Student: The target is a histidine kinase from Pyrobaculum: MKPVKSLIRRSPVVITPKESLIQAAEMLAAESIGALVVIDPVTQKKPLAVLSERDIVRAVAMKMPLSTPVEAFMSPGLVTIEEDEDVCKAAKLMTMHNIRHLVVVNKQGELVGVVSIRDVLKELGEKC

The starting nanobody, numbered sequentially, is: QWQLVESGGGLVQAGGSLRLSCTASGFTFSKHVMGWYRQTAGNEREWVAFILSSGSTIYADSVKGRFTISRDNAKNTVYLQMNSLKPEDTAVYYCAAAKYIKSFLLGRKYAYWGQGTPVTVSS

Predicted structure:
């Protein structure tokens, strides 16, 4: 079974809690991705949360100014998976926690990447 | 049992000021987003201001520059200083709390709400 890190094609796109929702939206659009990782500005390595396109939609629905800091739409309780774990475990975690993006970390808890439910399902459709 | 108790509402003339207070208990105040909503007759509640656990503030366009939200974590109290009041600010003002701003979109049961304090701004 392939390790989850094999689904990661490039470095994750990151943002800090004090940066703005408009900056987040620009990054999501520019990189053509569905989620950013909110990173600890002190360590520059520890993931704090995922910020998704859906969070931008929620902000617009509430009529939030897009200058609103990213931290306003963060949730605690980040779910992670270690990079050497298999893709089936990633699928179980995403189902269990009802999440579309899963943060991948190394043995030190440092950010390696992000995998989406689409990436996981595509791999499982071939192997499970 | 959580509780949010508002005070400071009342009648004021246009151009005047009021200060609303809301004291919280029964949850970890310092880790919650605090906010103020208001509701006019026949309309849905609308948010007015939020203050994050970090101290960062967010204002609705209609009140930006006139209202100031603040918090005192030692007293478990959030304030709304309302200056340059207008007749359209007349509403029932509700204190609100949630762990995340997006909880307010999920429905009233995903946040804590005060009983409301009426504010009337006469012309």
């Amino acid at each position: 079974m392939k390790p989850v890190k094999s689904l990661i094609r490039r470095s994750p796109v990151v943002i800090t809690p004090k940066e703005s929702l408009i900056q987040a939206a620009e990054m999501l659009a520019a990189e053509s991705i569905g989620a950013l990782v909110v990173i600890d500005p002190v360590t520059q390595k520890k993931p704090l949360a995922v910020l998704s396109e859906r969070d931008i939609v929620r902000a617009v629905a509430m009529k939030m100014p897009l200058s609103t800091p990213v931290e306003a739409f963060m949730s605690p309780g980040l779910v992670t998976i270690e990079e050497d774990e298999d893709v089936c475990k990633a699928a179980k975690l995403m189902t269990m926690h009802n999440i579309r993006h899963l943060v991948v970390v190394n043995k030190q808890g440092e950010l390696v990447g992000v995998v989406s439910i689409r990436d996981v399902l595509k791999e499982l459709g071939e192997k499970c | 049992q959580w509780q949010l108790v508002e005070s400071g509402g009342g009648l004021v003339q246009a151009g005047g000021s009021l200060r609303l207070s809301c004291t919280a208990s029964g949850f970890t105040f310092s880790k919650h987003v605090m906010g103020w909503y208001r509701q006019t007759a026949g309309n849905e509640r609308e948010w007015v201001a939020f203050i994050l656990s970090s101290g960062s503030t967010i204002y609705a366009d209609s009140v930006k520059g006139r209202f100031t939200i603040s918090r005192d974590n030692a007293k478990n109290t959030v304030y709304l200083q309302m200056n340059s009041l207008k007749p359209e600010d007349t509403a029932v003002y509700y204190c609100a709390a949630a762990k995340y701003i997006k909880s307010f979109l999920l429905g009233r049961k995903y946040a804590y709400w005060g009983q409301g304090t009426p504010v009337t701004v006469s012309s």

All structures and binding outcomes here are predictions, with no measurements behind them.

Would the binder bind better or worse after F to H at position 50 and I to L at 101?

Tutor: Worse, by prediction, so neither swap stays. Binder F50 rests against target M62 and M64, whereas histidine only grazes M64. L101 loses target M64, and binder K102 loses its salt bridge to target D55. Poorer cover of the greasy methionines may be responsible.

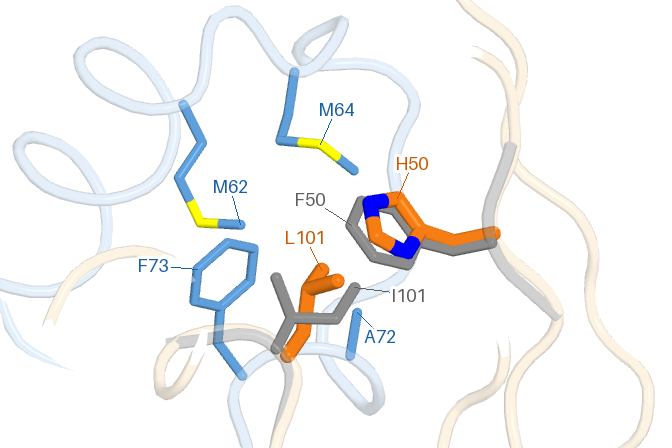
The swaps at binder 50 and 101 near target M62, M64 and F73, with old side chains gray, new ones orange and target residues blue. In every panel, a dashed line is a polar contact in that particular model; only those that persist from model to model count as bonds in the text.

Student: Up, down or flat: binding after Y to S at position 100?

Tutor: Up, as modelled, making this the working design. Tyrosine lies against target S75 and P76; serine instead hydrogen-bonds to the backbone of A72 and M74. Binder I101 and K102 also gain bonds to the target backbone, suggesting that the small residue lets CDR3 settle closer.

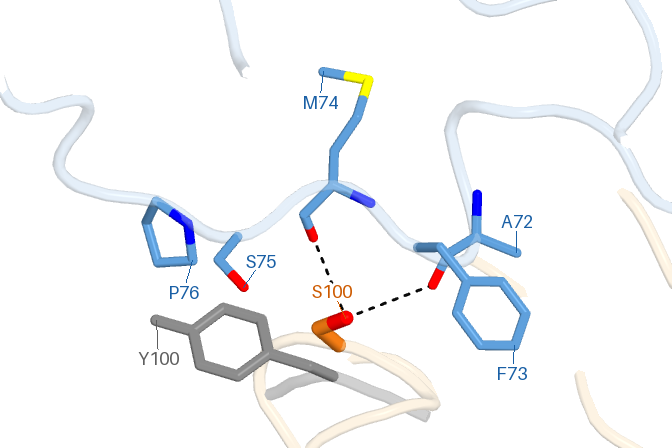
Y to S at binder position 100, beside target A72 through P76.

Student: How is affinity affected by F to W at position 50, S to M at 100 and L to D at 105?

Tutor: Predicted affinity decreases sharply. No reliable pose emerges, so the new contacts are unknown. Methionine cannot reproduce serine's hydroxyl bonds, and aspartate replaces a leucine touching target R58 and M62, but no swap can be blamed individually.

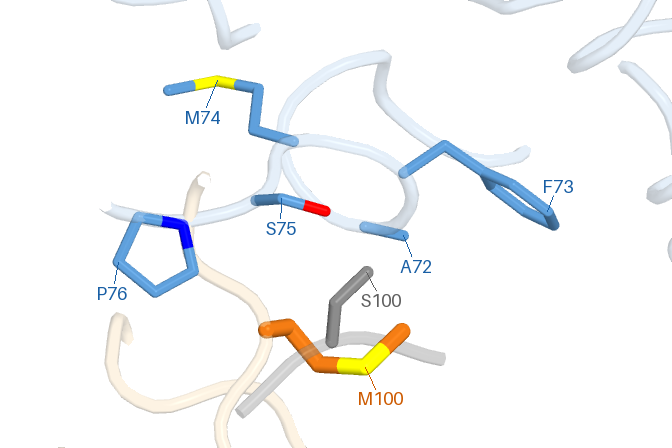
S to M at binder position 100, laid onto the earlier pose beside target A72 through P76.

Student: Tell me what I to Y at position 58, K to F at 99, S to F at 100 and K to V at 102 do to affinity.

Tutor: They are expected to lower it greatly, and the binder cannot be placed with confidence. Losing both the serine hydroxyl and the lysine that pairs with target D55 is a plausible cause.

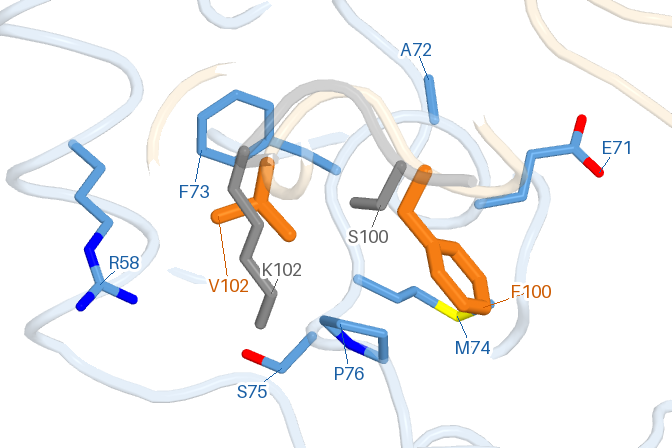
The swaps at binder 100 and 102, near target R58, F73 and M74.

Student: Where does a design with K to R at position 102, S to Y at 103 and L to A at 105 stand?

Tutor: Ahead in predicted binding, so all three carry forward. Arginine keeps the salt bridge to target D55 and adds hydrogen bonds to S75 and the V50 backbone, as its branched tip allows. Tyrosine reaches target S75, while alanine still touches R58 and M62. The credit is shared.

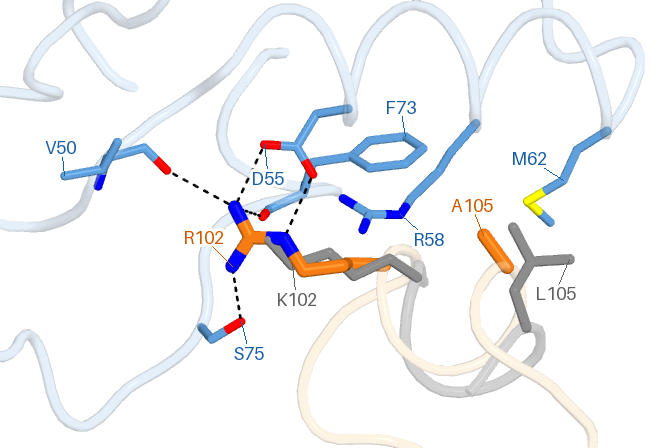
The swaps at binder 102 and 105, among target V50, D55, R58 and M62.

Student: Would binding be better or worse after I to L at position 101 alone?

Tutor: Neither; it is predicted to be similar, and isoleucine stays. Leucine gives up target M62 but keeps M64, A72, F73 and the backbone bond to A72. Either hydrophobic shape seems to fit.

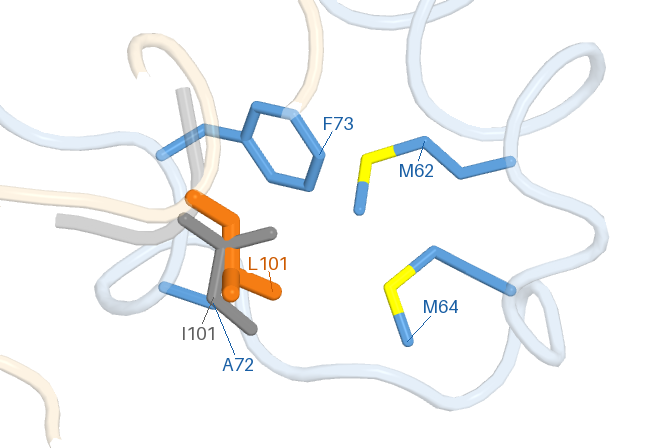
I to L at binder position 101, with target M62, M64, A72 and F73.

Student: Up, down or flat after F to Y at position 50, F to L at 104 and A to P at 105?

Tutor: Down, in the prediction. Tyrosine retains target M62 and M64, but L104 loses a faint touch on M62, and proline loses target R58. Binder R102 also loses its bond to target V50. Proline's rigidity may distort the loop, though the other swaps could contribute.

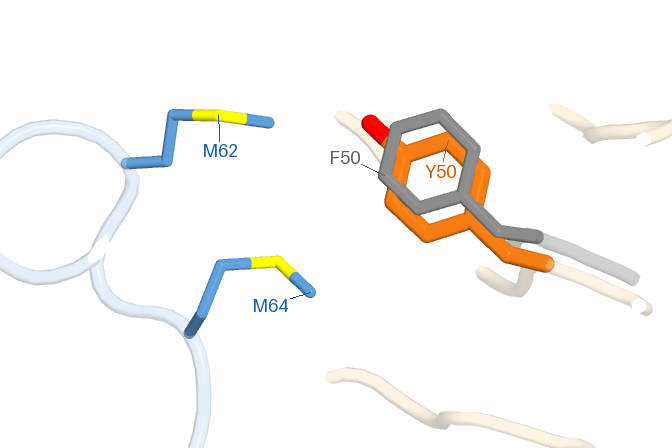
F to Y at binder position 50, beside target M62 and M64.

Student: Evaluate S to I at position 100, I to T at 101 and F to Y at 104.

Tutor: Computed affinity decreases steeply, and the binder shifts. Isoleucine lacks serine's bond to target M74, while threonine leaves the patch around M64 and F73. Tyrosine bonds to target R54, but binder W47 loses its hold on M62 and M64. The original pair at 100 and 101 probably anchors the pose.

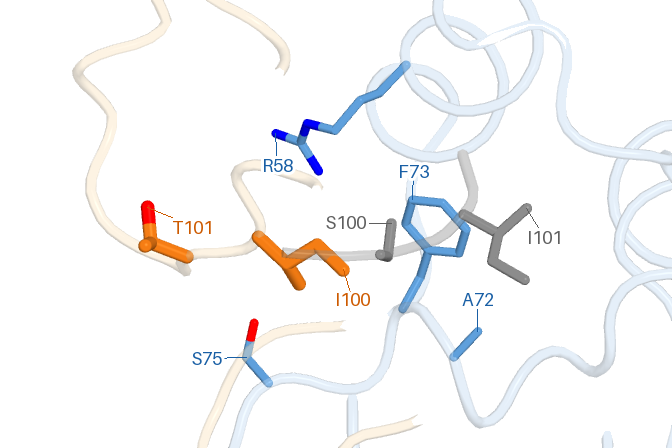
The swaps at binder 100 and 101 near target A72, F73 and S75, with the old binder laid onto the new pose.

Student: What does Y to K at position 110 do to affinity?

Tutor: It leaves predicted affinity about unchanged and is not kept. Neither side chain contacts the target steadily, and the small rearrangements elsewhere bring no clear benefit.

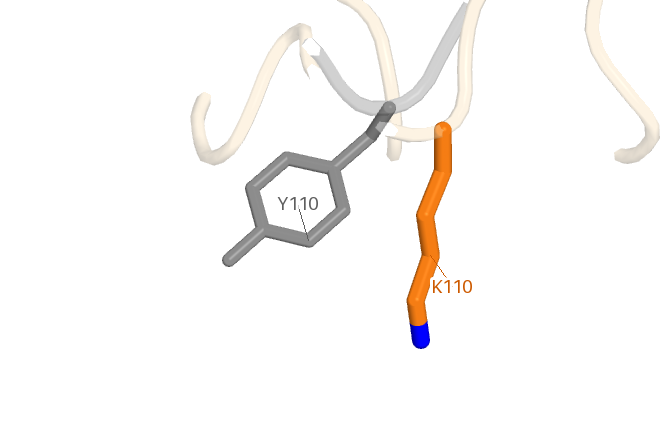
Y to K at binder position 110, with no target residue near enough to draw.

Student: Where do L to Y at position 52 and I to R at 101 put the binder?

Tutor: Far behind the working design, as computed, with no dependable pose. Leucine sits against target E71 and A72, and isoleucine against M62, M64 and F73. Burying a charge in that oily patch is probably costly, and tyrosine might add crowding.

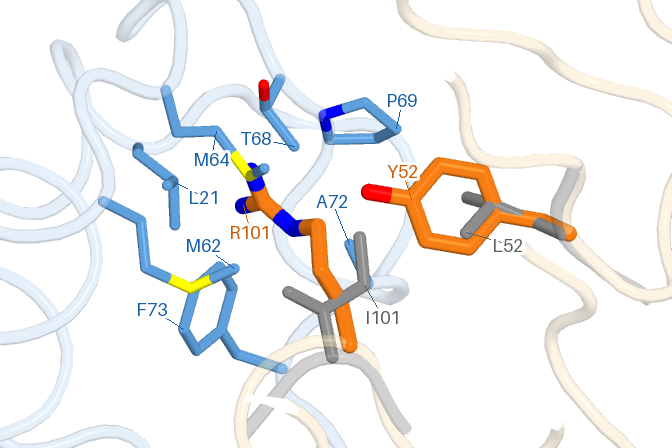
The swaps at binder 52 and 101, laid onto the earlier pose near target M64, P69, A72 and F73.

Student: Better or worse after S to T at position 100, I to L at 101 and Y to Q at 103?

Tutor: Much worse, the prediction says. Threonine only brushes the target, losing the M74 backbone bond, and glutamine loses tyrosine's contact with target S75. Leucine is tolerated alone, so suspicion falls on the other two. Even threonine's extra methyl may hinder the fit.

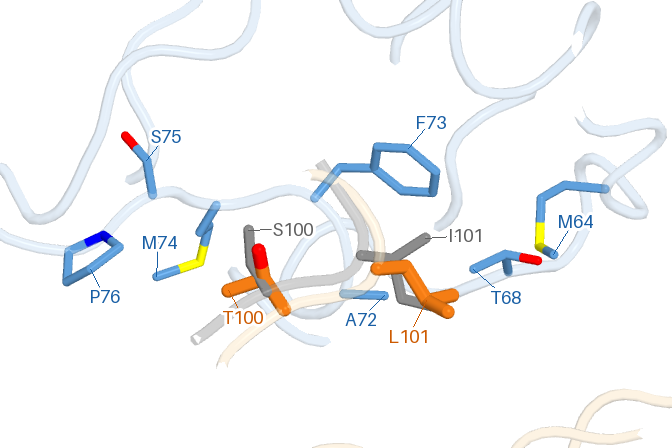
The swaps at binder 100 and 101, near target M64, A72, F73 and M74.

Student: Up, down or flat with F to V at position 50, S to F at 100, R to N at 102 and L to E at 106?

Tutor: Far down, as modelled, in a shifted pose. F100 finds target R58, A59, M64 and F73, but asparagine keeps none of arginine's bonds. Valine trades the target methionines for P65, and glutamate merely grazes target N98. The new packing apparently cannot repay those losses.

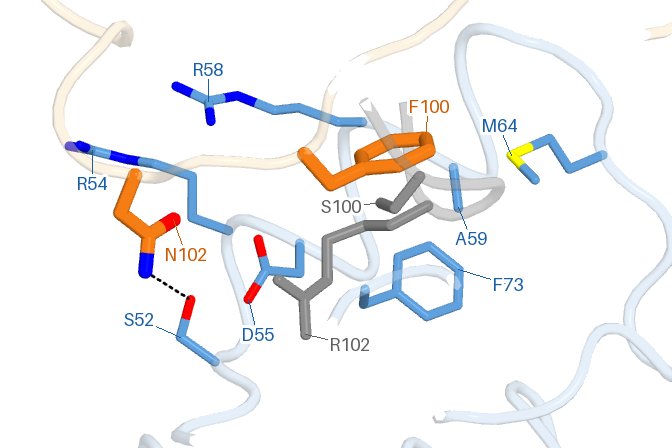
The swaps at binder 100 and 102 near target D55, R58 and F73, with the old binder laid onto the new pose.

Student: Evaluate L to K at position 52, S to D at 100 and L to Q at 106.

Tutor: Expected affinity decreases greatly, with no trustworthy pose to explain why. Aspartate may sit poorly against the target backbone where serine bonds, and lysine may not replace leucine's packing on target E71 and A72.

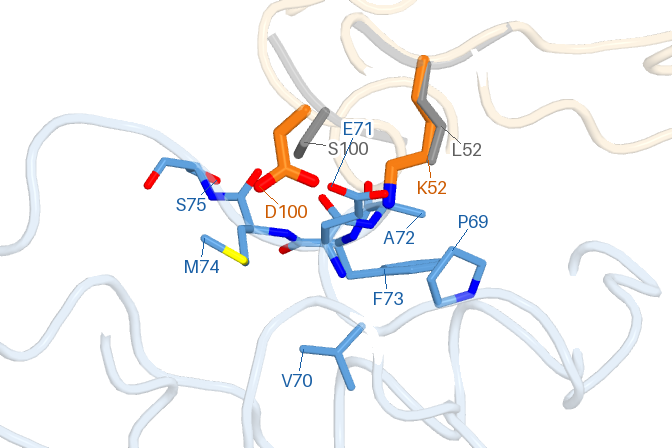
The swaps at binder 52 and 100, laid onto the earlier pose beside target P69 through S75.

Student: Tell me what V to I at position 33 and I to L at 101 do to affinity.

Tutor: They raise it in the prediction, and both join the working design. Valine has no steady contact, whereas the longer isoleucine reaches target A72 from CDR1. Leucine again keeps target M64, A72 and F73. Since leucine alone changes little, the gain likely comes from position 33.

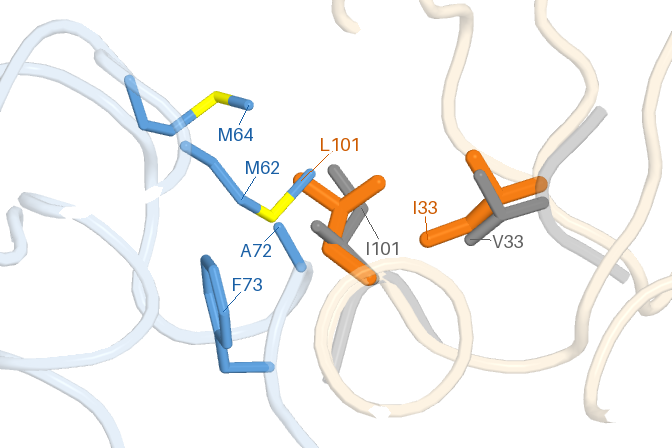
The swaps at binder 33 and 101, with target M62, M64, A72 and F73.

Student: Where does R to K at position 102 with Y to S at 103 stand?

Tutor: Level in predicted binding, so the working design stays. Lysine loses the bonds to target V50 and S75 but keeps D55 and the F73 backbone, which may be what matters. Serine gives up only a glancing contact with target S75.

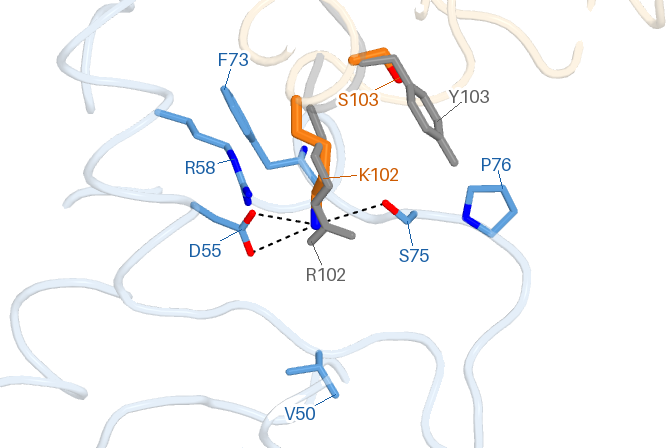
The swaps at binder 102 and 103, near target V50, D55, F73 and S75.

Student: Better or worse after K to R at position 99, L to D at 106, R to S at 108 and A to V at 111?

Tutor: Better, by prediction, and all four are kept. Leucine hardly reaches target R58, while aspartate forms a salt bridge with it. Arginine retains lysine's contact with target P76, and binder 108 and 111 have no steady contact before or after. The charge pair is a plausible explanation, though it is not tested alone.

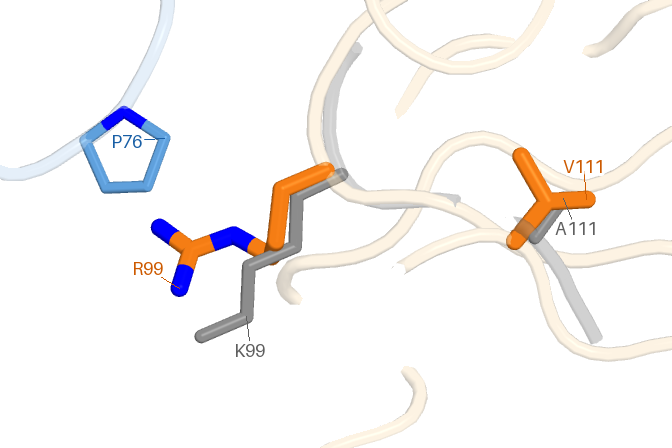
The swaps at binder 99 and 111, with target P76.

Student: Which design is best overall?

Tutor: That one, predicted to bind far better than the start, with a confidently modelled interface: QWQLVESGGGLVQAGGSLRLSCTASGFTFSKHIMGWYRQTAGNEREWVAFILSSGSTIYADSVKGRFTISRDNAKNTVYLQMNSLKPEDTAVYYCAAARSLRYFADGSKYVYWGQGTPVTVSS

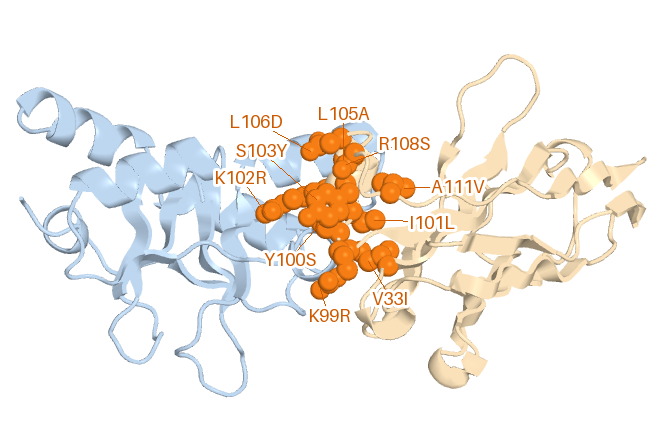
The final complex, with the target pale blue, the binder pale orange and side chains that differ from the start as orange spheres.

Student: What does this target want from a binder?

Tutor: The predictions favor hydrophobic cover for target M62, M64, P65, A72 and F73, supplied by binder I33, W47, F50, L52, I58 and leucine or isoleucine at 101. Beside that patch, they favor serine at binder 100 to bond with the target backbone, and arginine or lysine at 102 to pair with target D55. The best design also has binder S54 bonding to target E71, a small alanine at 105, and aspartate at 106 facing target R58.

They argue against replacing binder S100, putting polar or charged residues at 101, removing the positive charge at 102, or thinning the packing at 50. Those warnings come from combined swaps, so each is an inference.